The target is the small ribosomal subunit protein eS24 from Ignicoccus.

Target sequence: MSEFEVQVVNKRWNPLAEREELDLVLVHVAKPTPSRCEVEEKVAQMLGVDKKLVVVTKLLSEYGIGRTRARAHVYKNYERLQKLEPEKVKKLHEQCSQAQEAQAQ

Starting minibinder sequence: GVVIDAEDKEFAEAIIREAARQGFPDRLSELRGFSPRFLRSIARYIEREYPELEADVEYDEDGDANLVIRRRRRRRRRSQ

Structure prediction before any mutation:
């Protein structure tokens, strides 16, 4: 289990995108900033959804205090995620699946 | 002509309804950060099908794309 806490500080439904939009604070005192992939997985676990439906779009470390601000989108439909998210975001998101498959060997 | 699929048409129609409901604000926060390619296809559809509207993709200070929709000004006669 990753050694960081996720605090959901804001949650809103976007009916046009059919997604939840989350503002998060990650608490990781005395630990390195969590990776994008670790955050996506933990949020998916917290919400009981498939991690492929969770995409972290921003990850902004608050230098020196063990806190990171993040933004995540949680989709109901993966095809919607693929349509609406910018290509650079999707590329990073897909790399999380590739890295995780390598670890599971 | 330009053809988009039925899902994209319905999406564009929903966007227009929401923009109208909000009084055509400078930006719809609901569209912030969408794929620029997707937003451009929506903008082309809107301008083709709704000649009274203008639509364009603009980027904010964070580099996030947004779709801007506004009512086209009525044509003015030019004095020469």
């Amino acid at each position: 289990m990753s050694e960081f806490e996720v605090q959901v500080v804001n949650k809103r439904w976007n009916p046009l995108a059919e997604r939840e939009e989350l503002d998060l604070v990650l608490v990781h005192v005395a630990k390195p900033t969590p990776s994008r992939c670790e955050v996506e997985e933990k949020v998916a676990q917290m919400l009981g959804v498939d991690k492929k439906l969770v995409v972290v779009t921003k990850l902004l470390s608050e230098y020196g205090i063990g806190r990171t601000r993040a933004r995540a989108h949680v989709y109901k439909n993966y095809e919607r995620l693929q349509k609406l998210e910018p290509e650079k975001v999707k590329k990073l998101h897909e790399q999380c699946s590739q890295a995780q498959e390598a670890q599971a060997q | 002509g330009v053809v988009i699929d039925a899902e994209d048409k319905e999406f564009a129609e929903a966007i227009i309804r929401e923009a109208a409901r909000q009084g055509f604000p400078d930006r719809l926060s609901e569209l912030r950060g969408f794929s620029p390619r997707f937003l451009r296809s929506i903008a082309r559809y809107i301008e083709r099908e709704y000649p009274e509207l203008e639509a364009d993709v603009e980027y904010d200070e964070d580099g996030d794309a947004n779709l801007v929709i506004r009512r086209r000004r009525r044509r003015r006669r030019r004095s020469q």

Nothing here is measured; every structure and every outcome is a computed prediction.

## Variant 1: D64M

Problem: Would D64M make the binder better?

Solution: Probably not; predicted binding looks about unchanged. Asp64, on the binder's second strand, forms a salt bridge with the target's Lys58, while the uncharged methionine finds no lasting partner. The bridge seems to contribute little. The starting design remains the incumbent, the best design so far.

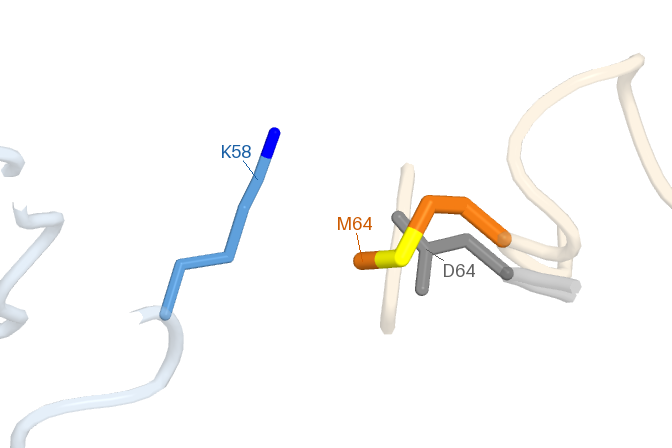
D64M near the target's Lys58, with the old side chain in gray, the new one in orange and the target in blue. Dashes in these pictures mark polar contacts in a single prediction; the discussion ignores those that don't recur across predictions.

## Variant 2: S35H

Problem: Is S35H a gain-of-affinity replacement?

Solution: No, it reduces predicted affinity. The binder's loop residue Ser35 makes a backbone-to-backbone hydrogen bond with the target's Leu84. Histidine keeps that bond, rests against the target's Leu84, Glu85 and Pro86, and hydrogen-bonds to Glu87; the binder's Leu31 also settles against the target's Leu16. These gains do not explain the decline, though a ring may be awkward to accommodate beside the paired backbones.

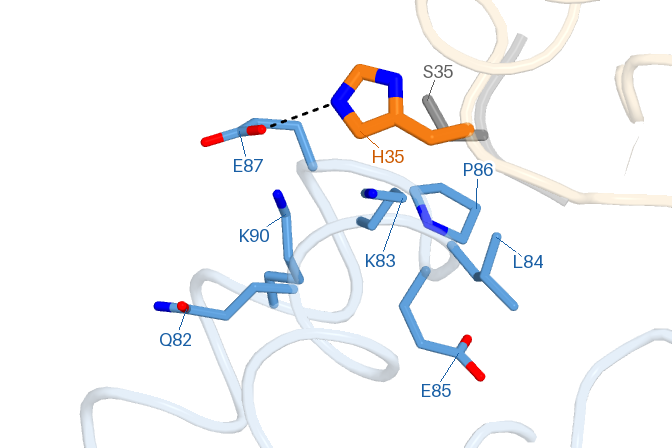
S35H beside the target's Leu84, Glu85, Pro86 and Glu87.

## Variant 3: D64E

Problem: Suppose D64E is introduced. What happens to binding?

Solution: Predicted binding stays about where it is. Glutamate keeps the negative charge but is one carbon longer, and the salt bridge to the target's Lys58 disappears. The binder's Glu7 also comes near the target's like-charged Glu79. Again, the bridge appears dispensable.

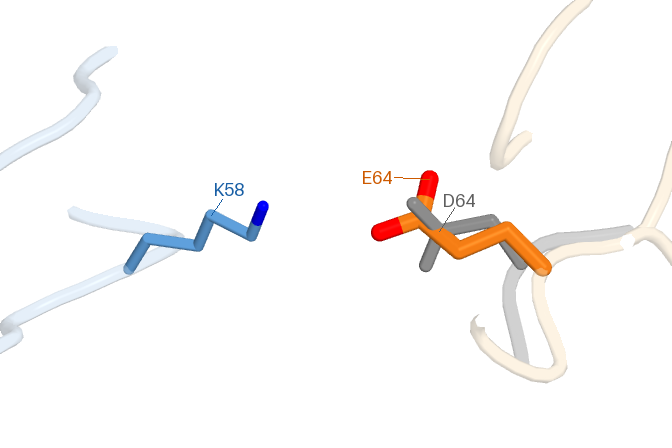
D64E shown with the target's Lys58.

## Variant 4: R37E

Problem: Does the R37E variant outperform the incumbent at binding?

Solution: No, they are predicted to perform alike. Position 37 lies in the binder's second helix, where neither arginine nor glutamate holds a contact with the target. That is probably why even a charge reversal is tolerated.

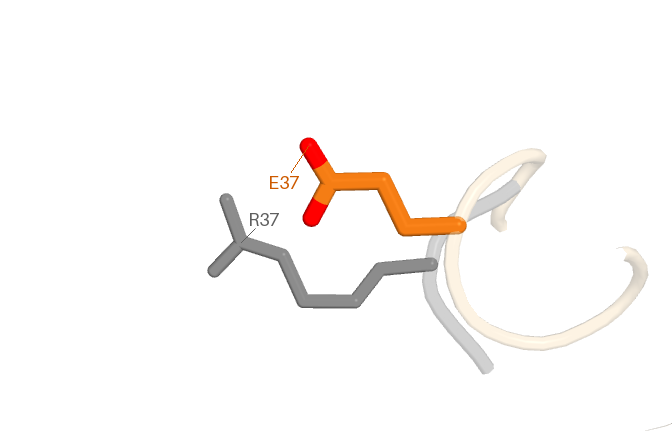
R37E, with no target residue near enough to draw.

## Variant 5: F34E

Problem: Would F34E improve the binder?

Solution: Probably not; the prediction is far worse. The binder's loop residue Phe34 lies against the target's Ala17 and Leu84, and with glutamate there the binder can no longer be placed reliably. A likely reason is that these nonpolar side chains offer a carboxylate nothing in return for the water it would have to shed.

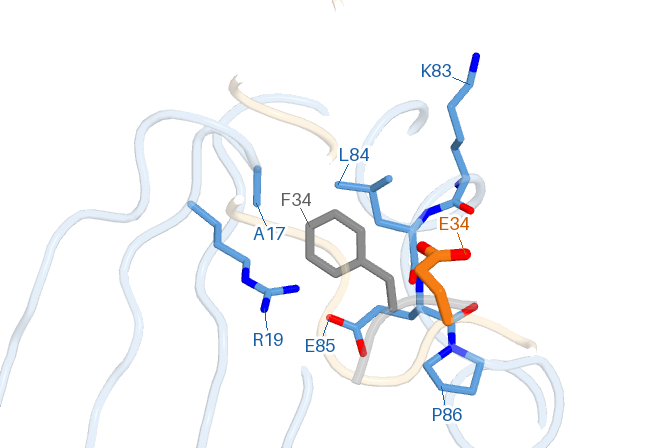
F34E laid onto the earlier design's pose, near the target's Ala17, Arg19 and Leu84.

## Variant 6: L31Y

Problem: Does L31Y bring a gain in affinity?

Solution: No, computed affinity falls. Leu31, in the same binder loop, only grazes the target's Leu16. Tyrosine makes fuller contact, and the binder's Asp5 gains a salt bridge to the target's Lys83, but the binder's Glu18 and Glu30 both lose their hold on Leu16. The larger ring may win its contact at its neighbours' expense.

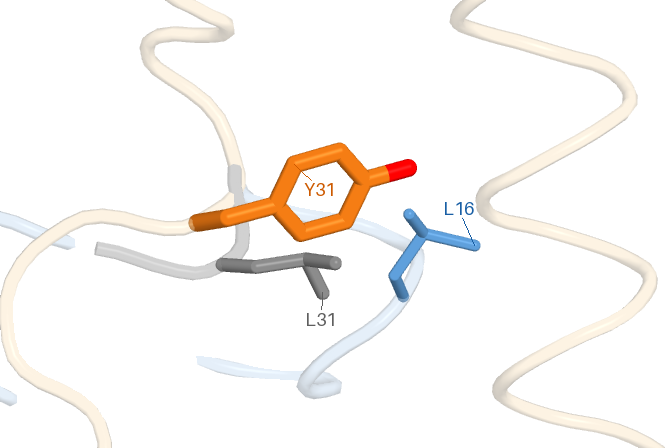
L31Y next to the target's Leu16.

## Variant 7: E30T

Problem: If E30T goes in, what happens to binding?

Solution: Binding is expected to decrease. The binder's loop residue Glu30 makes a backbone hydrogen bond to the target's Asn14 and lies along Asn14 and Leu16. Threonine keeps only the hydrogen bond. Three other binder-to-target contacts also go: Glu7 to Lys83, Phe11 to Leu84, and Glu18 to Leu16. A short, branched side chain probably cannot cover the surface that glutamate reaches.

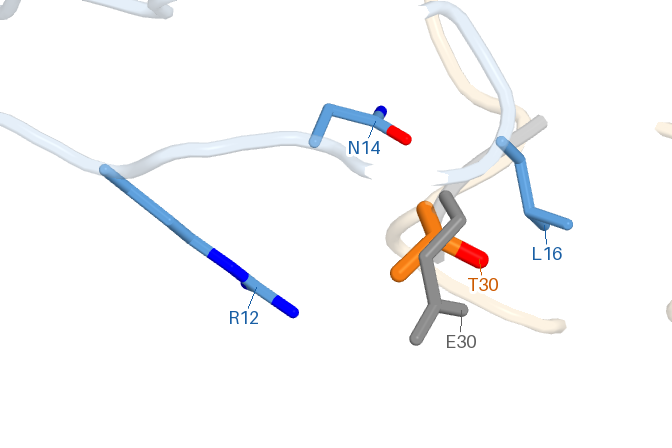
E30T with the target's Arg12, Asn14 and Leu16.

## Variant 8: F34M

Problem: Does the F34M variant bind better than the incumbent?

Solution: Yes, it is predicted to outperform it. Methionine touches the same target residues as phenylalanine, Ala17 and Leu84, so the contacts alone do not explain the gain. Its flexible, nonpolar chain may fit that patch more comfortably than a rigid ring. F34M is carried forward in the new incumbent.

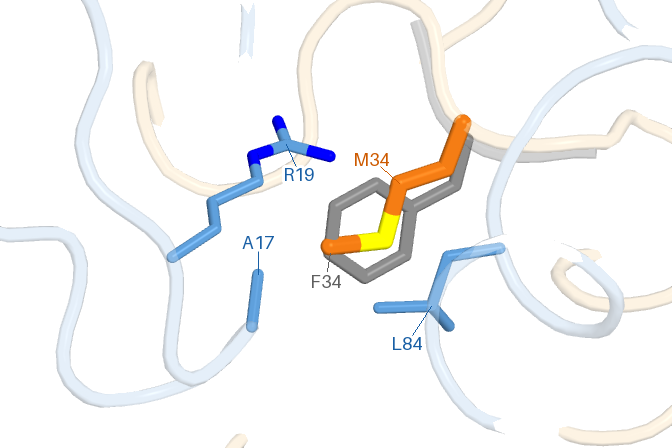
F34M among the target's Ala17, Arg19 and Leu84.

## Variant 9: M34D and D64W

Problem: Would M34D together with D64W make the binder better?

Solution: Probably not; it looks far worse in the prediction. The incumbent sets Met34 against the target's Ala17 and Leu84 and pairs Asp64 with the target's Lys58, but this variant has no dependable binding arrangement. Aspartate on the nonpolar patch is the natural suspect, given F34E, although the bulky tryptophan is not tested alone and may contribute.

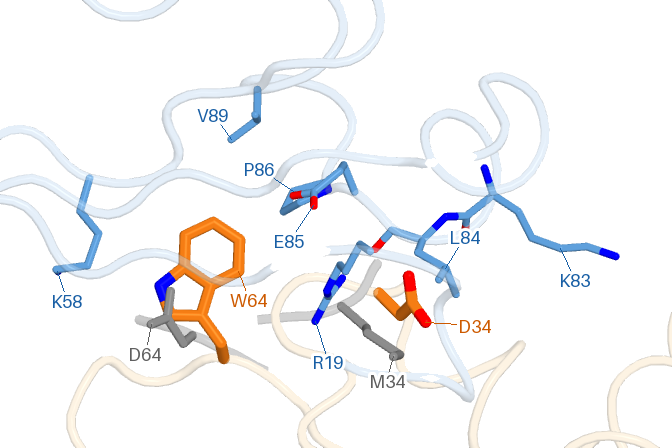
M34D and D64W, with target residues including Arg19, Lys58 and Leu84.

## Variant 10: I15W

Problem: Is I15W an affinity-raising replacement?

Solution: No, predicted affinity drops sharply. Ile15, in the binder's first helix, just brushes the target's Leu16, whereas tryptophan presses against it. The binder's Arg32 gains a backbone hydrogen bond to the target's Arg19, while its Phe11 loses the target's Leu84. As with L31Y, a large ring near Leu16 may disturb the surrounding fit.

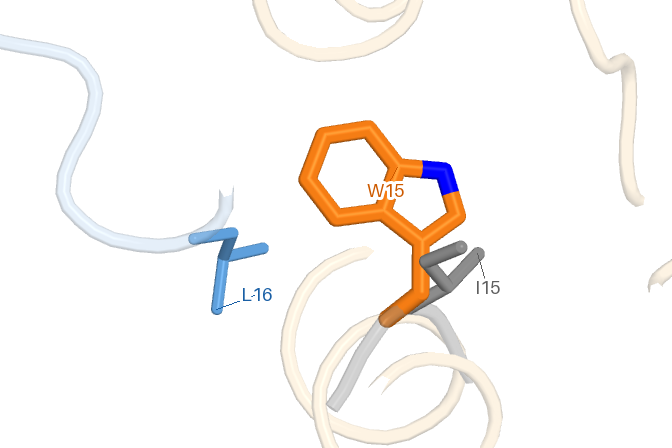
I15W beside the target's Leu16.

## Variant 11: G33N and S35H

Problem: Suppose G33N and S35H arrive together. What happens to binding?

Solution: Modelled binding decreases greatly. The binder's loop residue Gly33 lightly touches the target's Leu84 and Pro86; asparagine meets the target's His73 instead. The binder's His35 keeps the backbone bond to Leu84 and adds contact with the target's Glu85 and Pro86, and the binder's Arg32 gains a backbone hydrogen bond to the target's Arg19. S35H is unfavorable alone in the starting design, and losing glycine's flexibility may add to the cost, though G33N is not isolated.

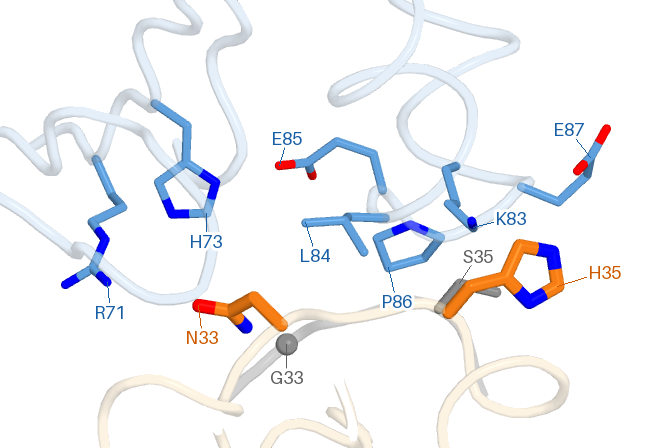
G33N and S35H, with target residues including His73, Leu84, Glu85 and Pro86.

## Variant 12: F11I and R48Q

Problem: Does the variant with F11I and R48Q outperform the incumbent?

Solution: Yes, it comes out ahead in predicted binding. Phe11, in the binder's first helix, touches the target's Leu16, Arg80 and Leu84. Isoleucine keeps only Arg80, while the binder's Asp8 now nestles against the target's Lys83. Position 48, in the binder's second helix, has no lasting target contact as arginine or glutamine. The smaller residue at 11 may let the helix seat better, or removing a positive charge may suit this basic site; the two cannot be separated here. Both replacements join F34M in the incumbent.

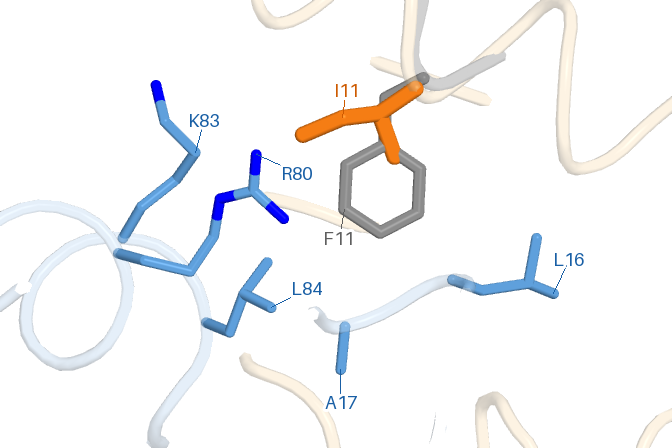
F11I among the target's Leu16, Ala17, Arg80, Lys83 and Leu84.

## Variant 13: L31Y

Problem: Would L31Y make this new incumbent better?

Solution: Probably not; this time the prediction is far worse. Tyrosine again turns a glancing touch on the target's Leu16 into firm contact. The binder's Ser29 gains a hydrogen bond to the target's Arg12, and its Arg32 is no longer close to the target's like-charged Lys58. These changes look helpful and leave the loss unexplained, but tyrosine now fares poorly in two backgrounds.

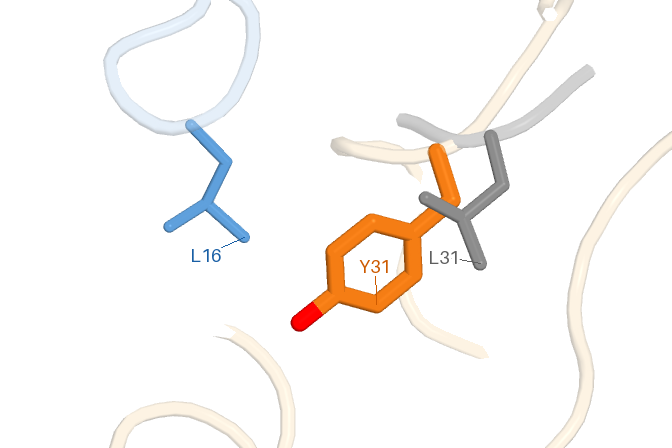
L31Y shown with the target's Leu16.

## Variant 14: S35W

Problem: Is S35W a gain-of-affinity replacement?

Solution: No, it greatly reduces computed affinity. Tryptophan preserves serine's backbone bond to the target's Leu84 and leans on the target's Glu85 and Pro86. The binder shifts position, and its Arg32 moves away from the target's Lys58. Together with the histidine variants, this suggests that bulk at position 35 interferes with how the loop sits.

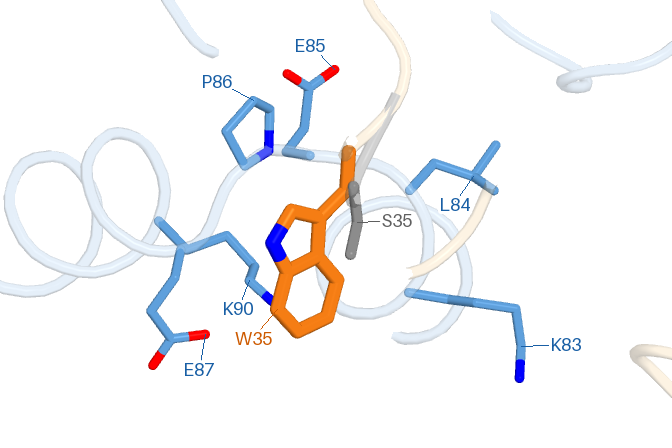
S35W beside the target's Leu84, Glu85 and Pro86.

## Variant 15: E30K and L31M

Problem: With both E30K and L31M introduced, what happens to binding?

Solution: Predicted binding falls steeply. Lysine retains glutamate's backbone bond to the target's Asn14 and its contacts with Asn14 and Leu16, and methionine engages Leu16 more fully than leucine does. No lost contact accounts for the result. A positive charge near the target's Arg12, or crowding at Leu16, could be responsible, but neither replacement is tested alone.

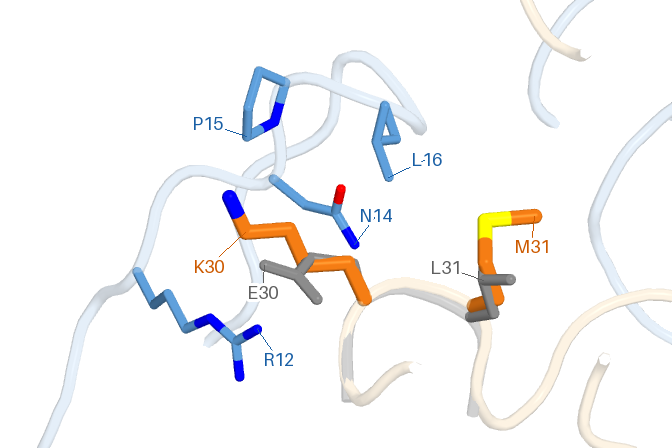
E30K and L31M with the target's Arg12, Asn14, Pro15 and Leu16.

## Variant 16: E7L and E30F

Problem: Does the variant with E7L and E30F beat the incumbent at binding?

Solution: No, it is predicted to underperform by a wide margin. In the incumbent's first helix, Glu7 forms a salt bridge with the target's Arg80 and touches Lys83; leucine touches both but cannot pair charges. Phenylalanine at binder position 30 keeps the backbone bond to the target's Asn14 and the contact with Leu16, but no longer lies along Asn14. The binder's Glu18 also loses Leu16, and its Met34 loses the target's Ala17. Either replacement, or both, could drive the decline.

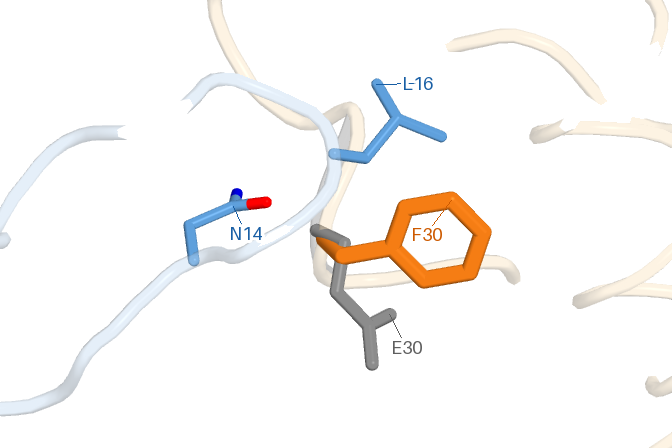
E30F beside the target's Asn14 and Leu16.

## The resulting design

The best design overall is variant 12, carrying F11I, F34M and R48Q. It is predicted to bind far better than the starting design, and its interface is modelled with confidence.

Final sequence: GVVIDAEDKEIAEAIIREAARQGFPDRLSELRGMSPRFLRSIARYIEQEYPELEADVEYDEDGDANLVIRRRRRRRRRSQ

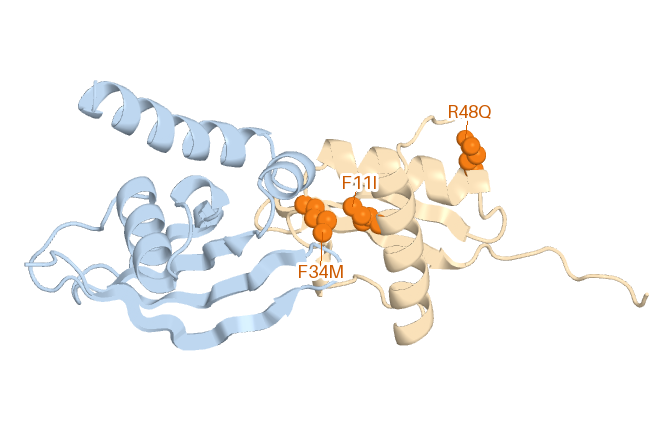
The whole final complex, with the target in pale blue, the binder in pale orange and the side chains changed by F11I, F34M and R48Q as orange spheres.

## What this target wants from a binder

The predictions favor a binder loop that spans the target's nonpolar Leu16, Ala17 and Leu84, held by backbone hydrogen bonds from binder position 30 to the target's Asn14 and from position 35 to Leu84. Binder position 34 does best with a nonpolar side chain, methionine ahead of phenylalanine. Among the residues tried, glutamate is favored at 30 and the small serine at 35.

Beside the loop, the favored design meets the target's Arg80 and Lys83 with acidic Asp5, Glu7 and Asp8. Its Ile11 rests on Arg80, its Phe38 on Lys83 and Leu84, and its Glu18 on Leu16. Ile11 is supported only in combination with Gln48, while binder positions 37 and 64 appear tolerant of the single replacements tried.

The predictions argue against an acidic residue at binder position 34 and against large rings at 15, 31 and 35. Those rings all add contact yet lower predicted binding, so this site seems to favor modest side chains that leave the surrounding fit intact.